Client: The target is a NadR/Ttd14 AAA domain-containing protein.

Target sequence: MLISFTGAQSTGKSTLLNECCNRNYFRKFHCVPEVTRKVSRERNVDINEAGDDITQLFILNEHLHNHYVKGDALLDRCILDGWVYTNYLYREGKVSSWVKDYAEALYTMLVKRLDIIFYTEPQDVPIEDDGQRSIDRKFRSDIIRDFEYEIDRGHFDCPVTSGPALIRLEGNVNTRMKTILDTVKKYDNSDR

Starting minibinder: MKYKEETKELIKKANDKSALMEVFKKNFDLVLDLLKDDDFIEDKEELYKAMTKAIKKALKKEKK

Predicted starting complex, target first:
């Protein structure tokens, strides 16, 4: 079973993934770390919001690898994230159109390999935020809008599609964890 | 496998040692290694098609 935790930054995704990876129920699942950290470490490059063609290609390559991992796995982001962020960077003039087209081609093919996408709904943004708050808030807001657009047009709720189930995670951490466990147990017990 | 051979030829003919071509070479090797199984024939063809299109556009890009 191949499962992704997907969504914009600062939505609690890492907390939920860490909780899952520490539970005995998920002991058979391979927990796959976020690709951007792996790419930065292995390629000695600074991955940032600026983006460039080379960095995005390395990121997309790691998503490709993760979508063919054997056995049960929990992914910290997937090709849907890769597509959303690459398309955003293209629209911001940070990557070339051919990088965006490549990301889209990978997305349409690889998303079908997923069984479940857990989308982390944005939580309330703190009223006070230090540092780069206005730029970081705009970037995050734009990414959330782009995720919602792709989720709506992806028809994940349609029973005639062969794509993954997309489950929106709402509420506090305990409610989200209950939704995750209930969903995975249901799918794990089916002959899907 | 029309796109597999085309991708191979484009990579082989690239004399450019750029980081860009290194990434495409690694992607090609990745596809060959990950998708050895006959169960992935359609996946291989779609991946090679995407790689061929991306490499062609990248080689037309004016970097100089």
């Amino acid at each position: 079973m191949l499962i992704s935790f997907t969504g914009a930054q600062s939505t609690g995704k890492s907390t939920l993934l860490n909780e899952c990876c520490n539970r005995n129920y998920f002991r058979k699942f391979h927990c796959v770390p976020e690709v951007t950290r792996k790419v930065s470490r292995e390629r000695n490059v600074d991955i940032n919001e600026a983006g460039d063609d080379i960095t995005q290609l390395f990121i997309l390559n790691e998503h490709l690898h993760n979508h063919y991992v054997k056995g049960d796995a929990l992914l910290d982001r997937c090709i849907l994230d890769g597509w959303v962020y690459t398309n955003y960077l293209y629209r911001e003039g940070k990557v070339s159109s051919w990088v965006k087209d490549y990301a889209e081609a990978l997305y349409t093919m690889l998303v079908k390999r997923l069984d479940i996408i857990f989308y982390t709904e944005p939580q309330d943004v703190p009223i006070e935020d230090d540092g780069q708050r206005s730029i970081d808030r705009k970037f995050r807001s734009d990414i959330i809008r782009d995720f919602e657009y792709e989720i709506d047009r992806g028809h994940f709720d349609c029973p005639v599609t062969s794509g993954p189930a997309l489950i929106r995670l709402e509420g506090n951490v305990n409610t989200r964890m209950k939704t995750i466990l209930d969903t995975v147990k249901k799918y794990d017990n089916s002959d899907r | 496998m029309k796109y597999k051979e085309e991708t191979k030829e484009l990579i082989k003919k690239a004399n450019d040692k750029s980081a860009l071509m290194e990434v495409f070479k690694k992607n090609f090797d990745l596809v060959l290694d990950l998708l050895k199984d006959d169960d992935f024939i359609e996946d291989k063809e779609e991946l090679y098609k995407a790689m061929t299109k991306a490499i062609k556009k990248a080689l037309k890009k004016e970097k100089k």

Consultant: Every structure and every effect on binding here is a computed prediction, not a measurement.

Client: With that minibinder as the baseline, do A to F at position 19, L to F at 20, L to E at 35 and M to I at 51 enhance binding?

Consultant: No, predicted binding falls sharply, so the baseline stays. Both phenylalanines keep the old contacts around target I54, and F20 adds target D53, but binder I51 only grazes target Y102, where methionine rested. Crowding by the rings or that thinner contact could be responsible.

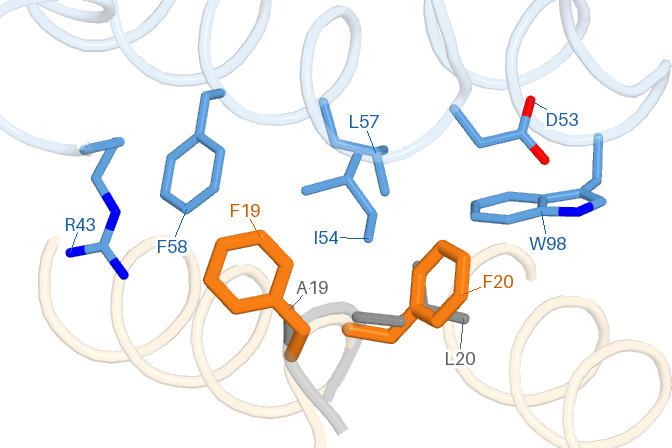
L to F at position 20 and A to F at 19 near target I54, L57 and W98, with old side chains gray, new ones orange and target residues blue. Throughout, dashed lines are the polar contacts of just the one model drawn; the text follows the consensus of the predictions, so the two can differ.

Client: Should F to A at position 24 and E to D at 46 go into affinity maturation?

Consultant: No, they seem to undermine binding severely, and the model cannot place this candidate reliably. In the baseline, F24 lies against target L57 and W98, and E46 against target M109. Removing a large ring from a hydrophobic patch is the likelier cause.

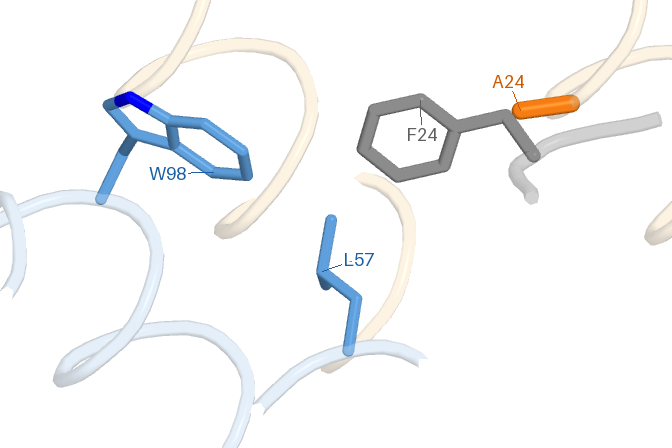
F to A at position 24, overlaid on the earlier design's placement, with target L57 and W98.

Client: Next come K to T at position 4, N to H at 27 and K to E at 60. My colleague thinks this binds more poorly than the baseline. Is that true?

Consultant: No, it is predicted to bind more strongly and becomes the baseline. Binder N27 touched target N61 and hydrogen-bonded to Y102. Histidine keeps both, adds a hydrogen bond to the target's L57 backbone, and rests against L60 and Y102. A ring with two polar nitrogens plausibly suits this partly polar spot. The other substitutions make no lasting target contact, though they may contribute.

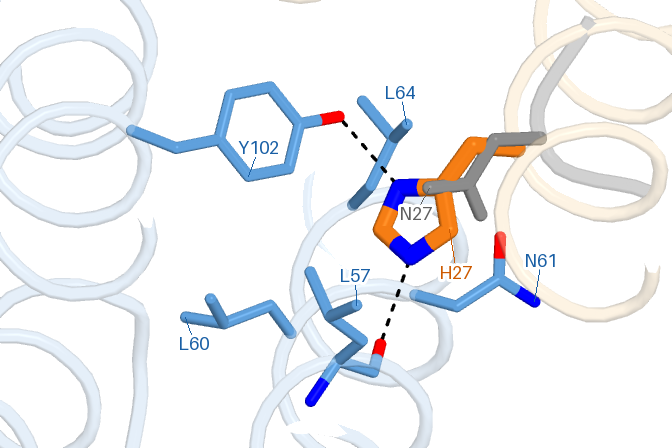
N to H at position 27, with target L57, L60, N61 and Y102.

Client: Do V to A at position 23 and M to I at 51 strengthen binding?

Consultant: No, they reduce predicted binding, and both are dropped. Binder A23 still meets target L57 and F58, and I51 still meets Y102. The partners are unchanged, but shorter side chains may cover them less well.

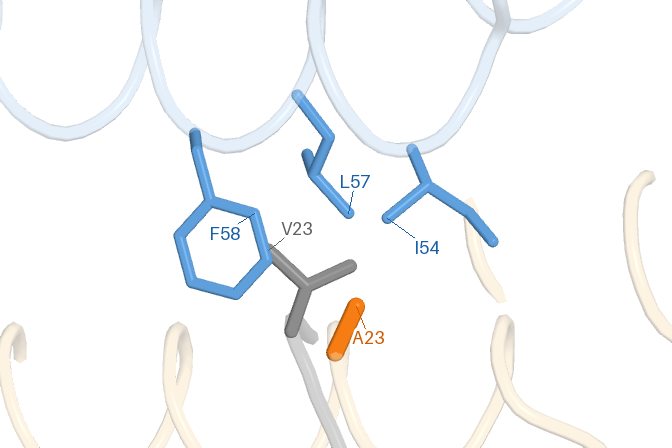
V to A at position 23, with target I54, L57 and F58.

Client: Are L to Y at position 20 and D to P at 37 worth taking forward?

Consultant: No, they appear to damage binding badly, leaving no dependable model of the complex. Binder L20 sat against target I54 and W98, where a bulky, hydroxyl-bearing ring may not fit. Proline could also distort the loop, whose D37 only brushed target K70.

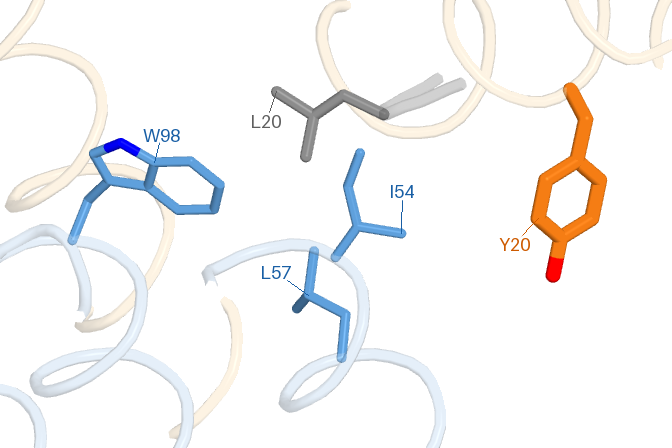
L to Y at position 20, overlaid on the earlier design's placement, with target I54, L57 and W98.

Client: Take A to R at position 19, L to I at 34, L to N at 35 and A to M at 50. Is my colleague right to expect weaker binding?

Consultant: Yes, predicted binding is weaker, so the baseline stands. The binder sits differently: M50 reaches beyond target Y102 to D101 and A105, while I34 loses target Y68 and scarcely meets H65. N35 keeps Y68, and R19 gives up a faint contact with target I54. The longer residue at 50 may push the helix away.

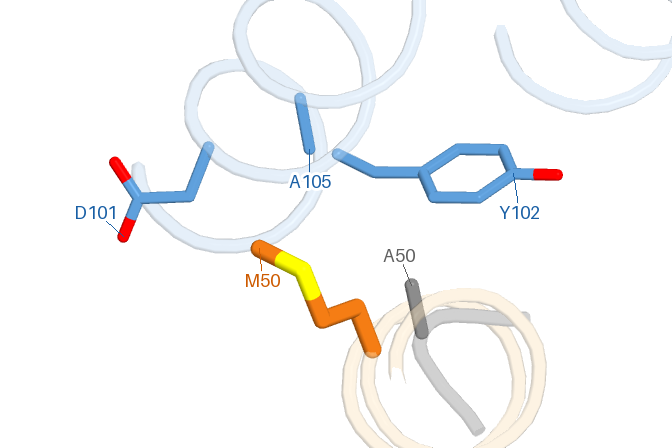
A to M at position 50, with the old binder overlaid on the new placement, beside target D101, Y102 and A105.

Client: Do K to M at position 26 and D to E at 43 enhance binding?

Consultant: Yes, they enhance predicted binding, giving a new baseline. Binder M26 keeps lysine's contact with target F58 and adds R43; an uncharged chain probably suits both an aromatic ring and a positive neighbor. Binder E43 retains the hydrogen bond to target Y68 and now leans on that residue instead of M109. Either substitution could account for the gain.

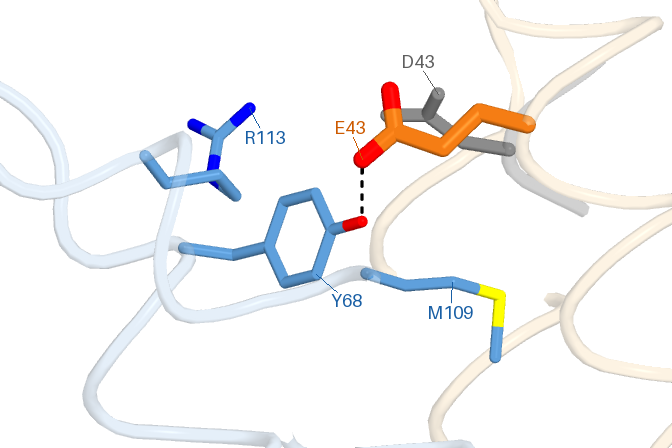
D to E at position 43, with target Y68, M109 and R113.

Client: Should L to I at position 34, L to M at 35, A to I at 50 and A to I at 54 go into maturation?

Consultant: No, they seem to weaken binding greatly. Binder residues 34 and 35 stay on target Y68, and the isoleucines at 50 and 54 add target A105 and D101. However, binder H27 loses its hydrogen bond to the L57 backbone and its contacts with L60 and N61. I infer that extra bulk over target Y102 levers the histidine out of place.

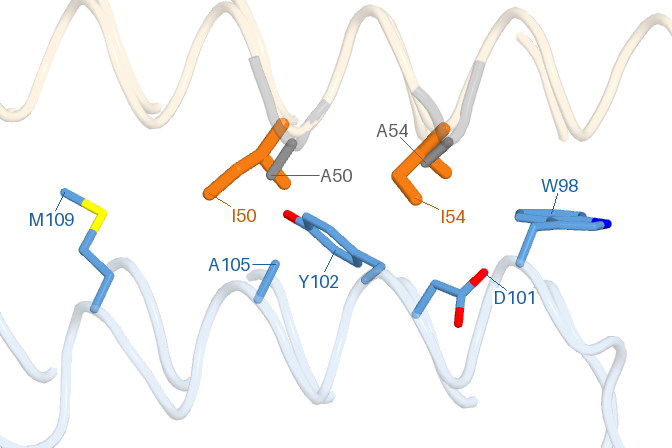
A to I at positions 54 and 50, with target W98, D101, Y102 and A105.

Client: With L to F at position 35 and E to D at 46, my colleague expects poorer binding. What is your opinion?

Consultant: The prediction agrees with your colleague, so neither is kept. Binder F35 meets target Y68 as leucine did, and residue 46 stays marginal to target M109. Binder E43 no longer leans on Y68, perhaps displaced by the new ring.

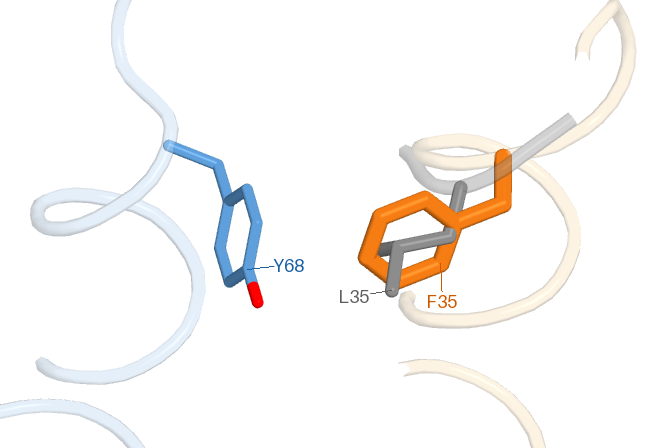
L to F at position 35, with target Y68.

Client: Do V to F at position 23, M to W at 26, H to T at 27 and K to L at 61 improve binding?

Consultant: No, modelled binding drops steeply, and the baseline holds. The binder slides, with both new rings reaching target H65, and binder residues 20 and 24 leaving target W98, although L61 keeps it. T27 hydrogen-bonds to H65 in place of histidine's bonds to L57 and Y102. Losing that anchor while adding bulk probably explains the shift.

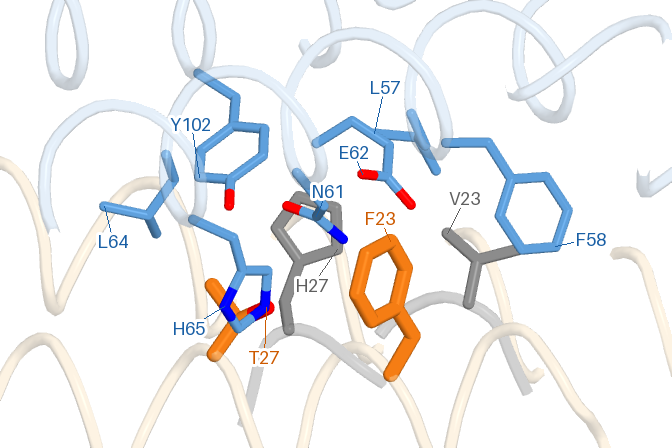
H to T at position 27 and V to F at 23, with target L57, F58, N61, H65 and Y102.

Client: Do L to I at position 35, L to E at 47, A to L at 50 and K to E at 61 belong in maturation?

Consultant: No, they look highly detrimental to binding. The binder adopts another arrangement, with residue 35 moving from target Y68 to F58. Binder residues 47, 50 and 61 abandon target M109, Y102 and W98, respectively. A charge facing hydrophobic M109 is a plausible cause, as is bulk at 50.

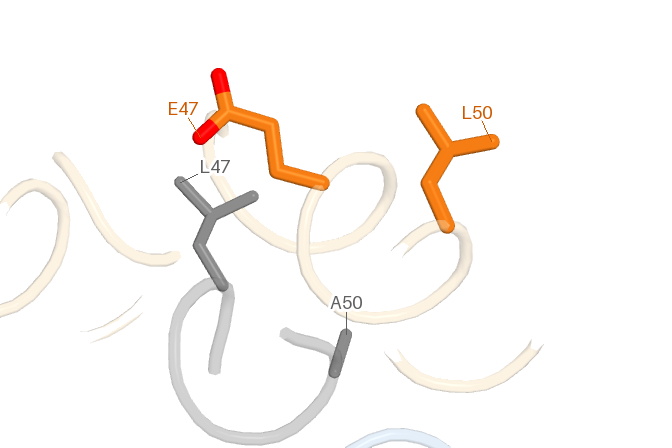
L to E at position 47 and A to L at 50, with the old binder overlaid on the new placement and no target residue close enough to draw.

Client: Consider T to I at position 7, L to V at 20, F to L at 40 and K to D at 61. Is this a poorer binder, as my colleague suspects?

Consultant: No, it is expected to bind more strongly, and it becomes the baseline. Binder V20 keeps target I54 and W98, while V23 gains I54, and F24 and M51 gain target Y102. The smaller valine may let the helix settle closer, consistent with the earlier results for rings there. It cannot take sole credit: binder L40 sheds faint contacts, D61 eases off W98, and I7, away from the target, could affect the fold.

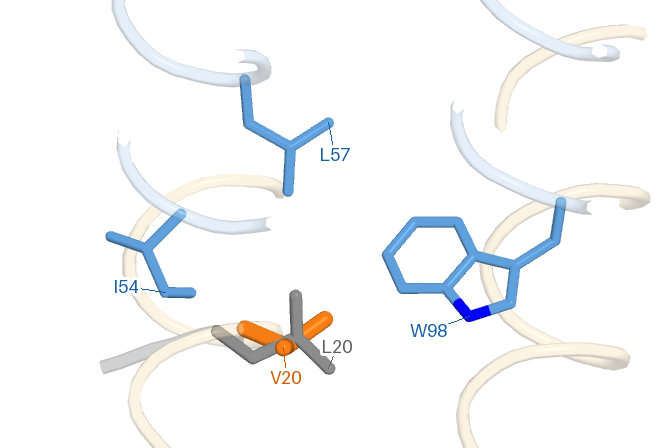
L to V at position 20, with target I54, L57 and W98.

Client: Do I to A at position 11, V to A at 23 and L to D at 32 enhance binding?

Consultant: No, they lower predicted binding and are set aside. Binder V23 spanned target I54, L57 and F58, whereas alanine reaches only L57, suggesting it underfills the site. The other positions lack lasting target contacts, but losing their hydrophobic side chains might loosen the fold.

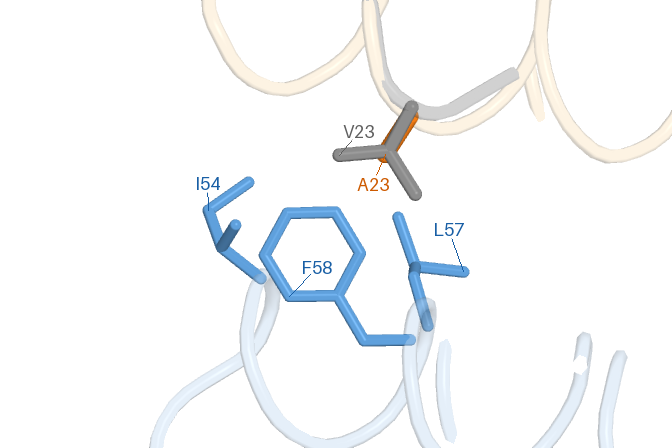
V to A at position 23, with target I54, L57 and F58.

Client: Should V to Y at position 23 and L to Y at 35 be carried forward?

Consultant: No, they seem to cost a great deal of binding. Binder Y35 stays on target Y68. Y23 leaves target I54 and hydrogen-bonds to the backbone of L57 and F58, while binder H27 trades its L57 bond for one to target N61. The tyrosine apparently competes with the histidine.

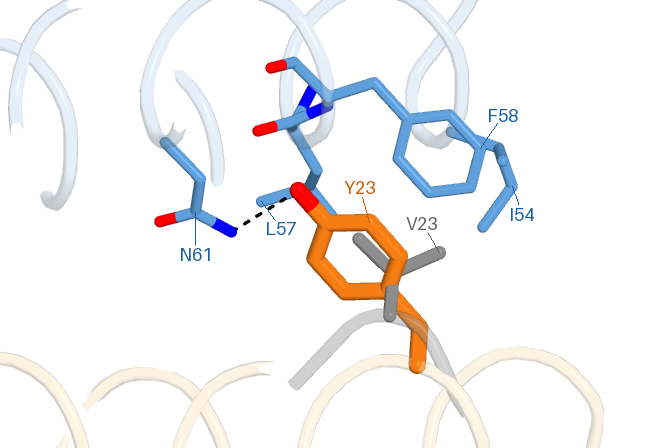
V to Y at position 23, with target I54, L57, F58 and N61.

Client: For E to Q at position 6 and M to I at 51, my colleague predicts weaker binding. Do you agree?

Consultant: Yes, computed binding is far weaker, so the baseline remains. Binder Q6 makes no lasting target contact and I51 still meets target Y102, but binder V23 loses target I54 and L34 loses H65. These changes hardly explain so large a drop. Still, every candidate with I51 has fared worse, so its branched shape may fit poorly.

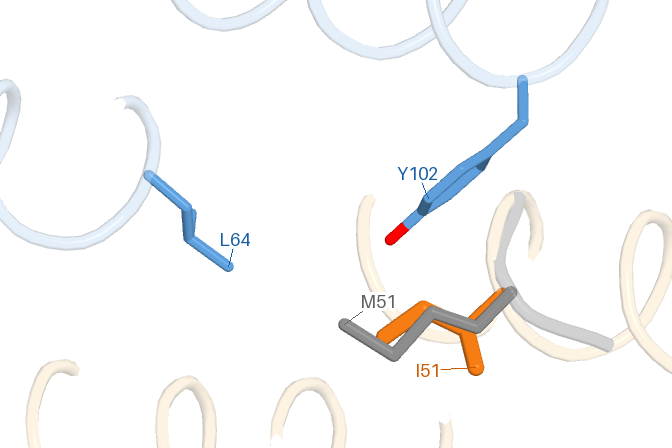
M to I at position 51, with target L64 and Y102.

Client: Do K to L at position 8 and A to G at 14 enhance binding?

Consultant: No, predicted binding is essentially unaltered, and the baseline is retained. Both lie in the binder's first helix, without lasting target contact before or after. Contacts elsewhere shuffle with little apparent consequence.

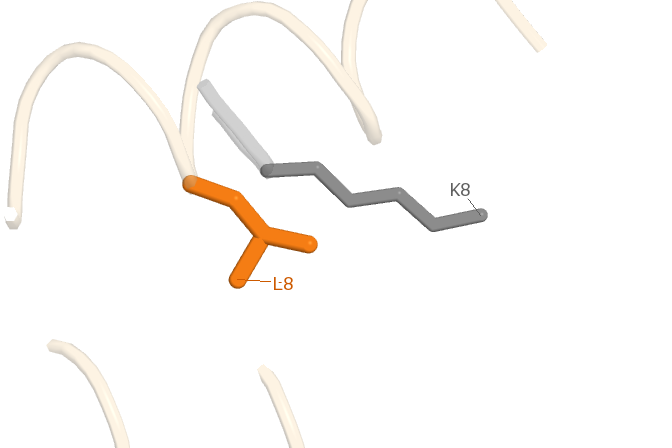
K to L at position 8, with no target residue close enough to draw.

Client: Which design is best overall?

Consultant: The current baseline, predicted to bind far better than the start, with a confidently modelled interface. It carries T4, I7, V20, M26, H27, L40, E43, E60 and D61.

Final sequence: MKYTEEIKELIKKANDKSAVMEVFKMHFDLVLDLLKDDDLIEEKEELYKAMTKAIKKALEDEKK

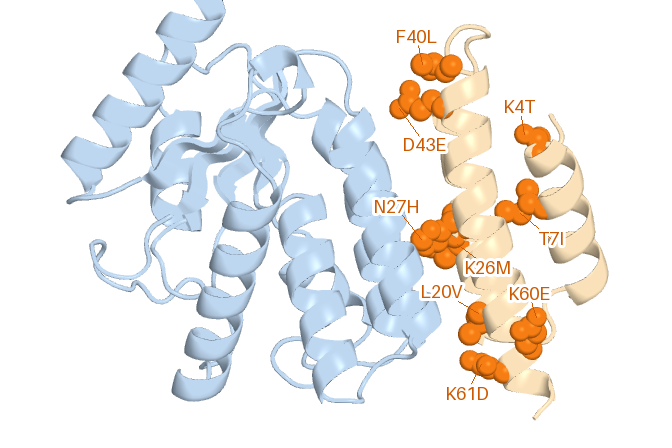
The whole final complex, with the target pale blue, the binder pale orange and side chains that differ from the start as orange spheres.

Client: What does this target want from a binder?

Consultant: The predictions favor two helices laid across a largely hydrophobic surface, though no substitution is tested alone. Against target I54, L57, F58 and W98, they favor compact valines at binder positions 20 and 23, an aromatic ring at 24 and methionine at 26. Histidine at 27 supplies hydrogen bonds to the target's L57 backbone and Y102.

Binder leucines at 30, 34, 35 and 47 cover the stretch around target L64, H65, Y68 and M109, while binder E43 hydrogen-bonds to Y68 and forms a salt bridge with R113. Over target Y102, the predictions favor alanines at 50 and 54 and methionine at 51.

They disfavor rings at 20 or 23, alanine at 23 or 24, a charge at 47, bulk at 50 or 54, and isoleucine at 51. Extra contacts appear to be a poor trade when they dislodge binder H27.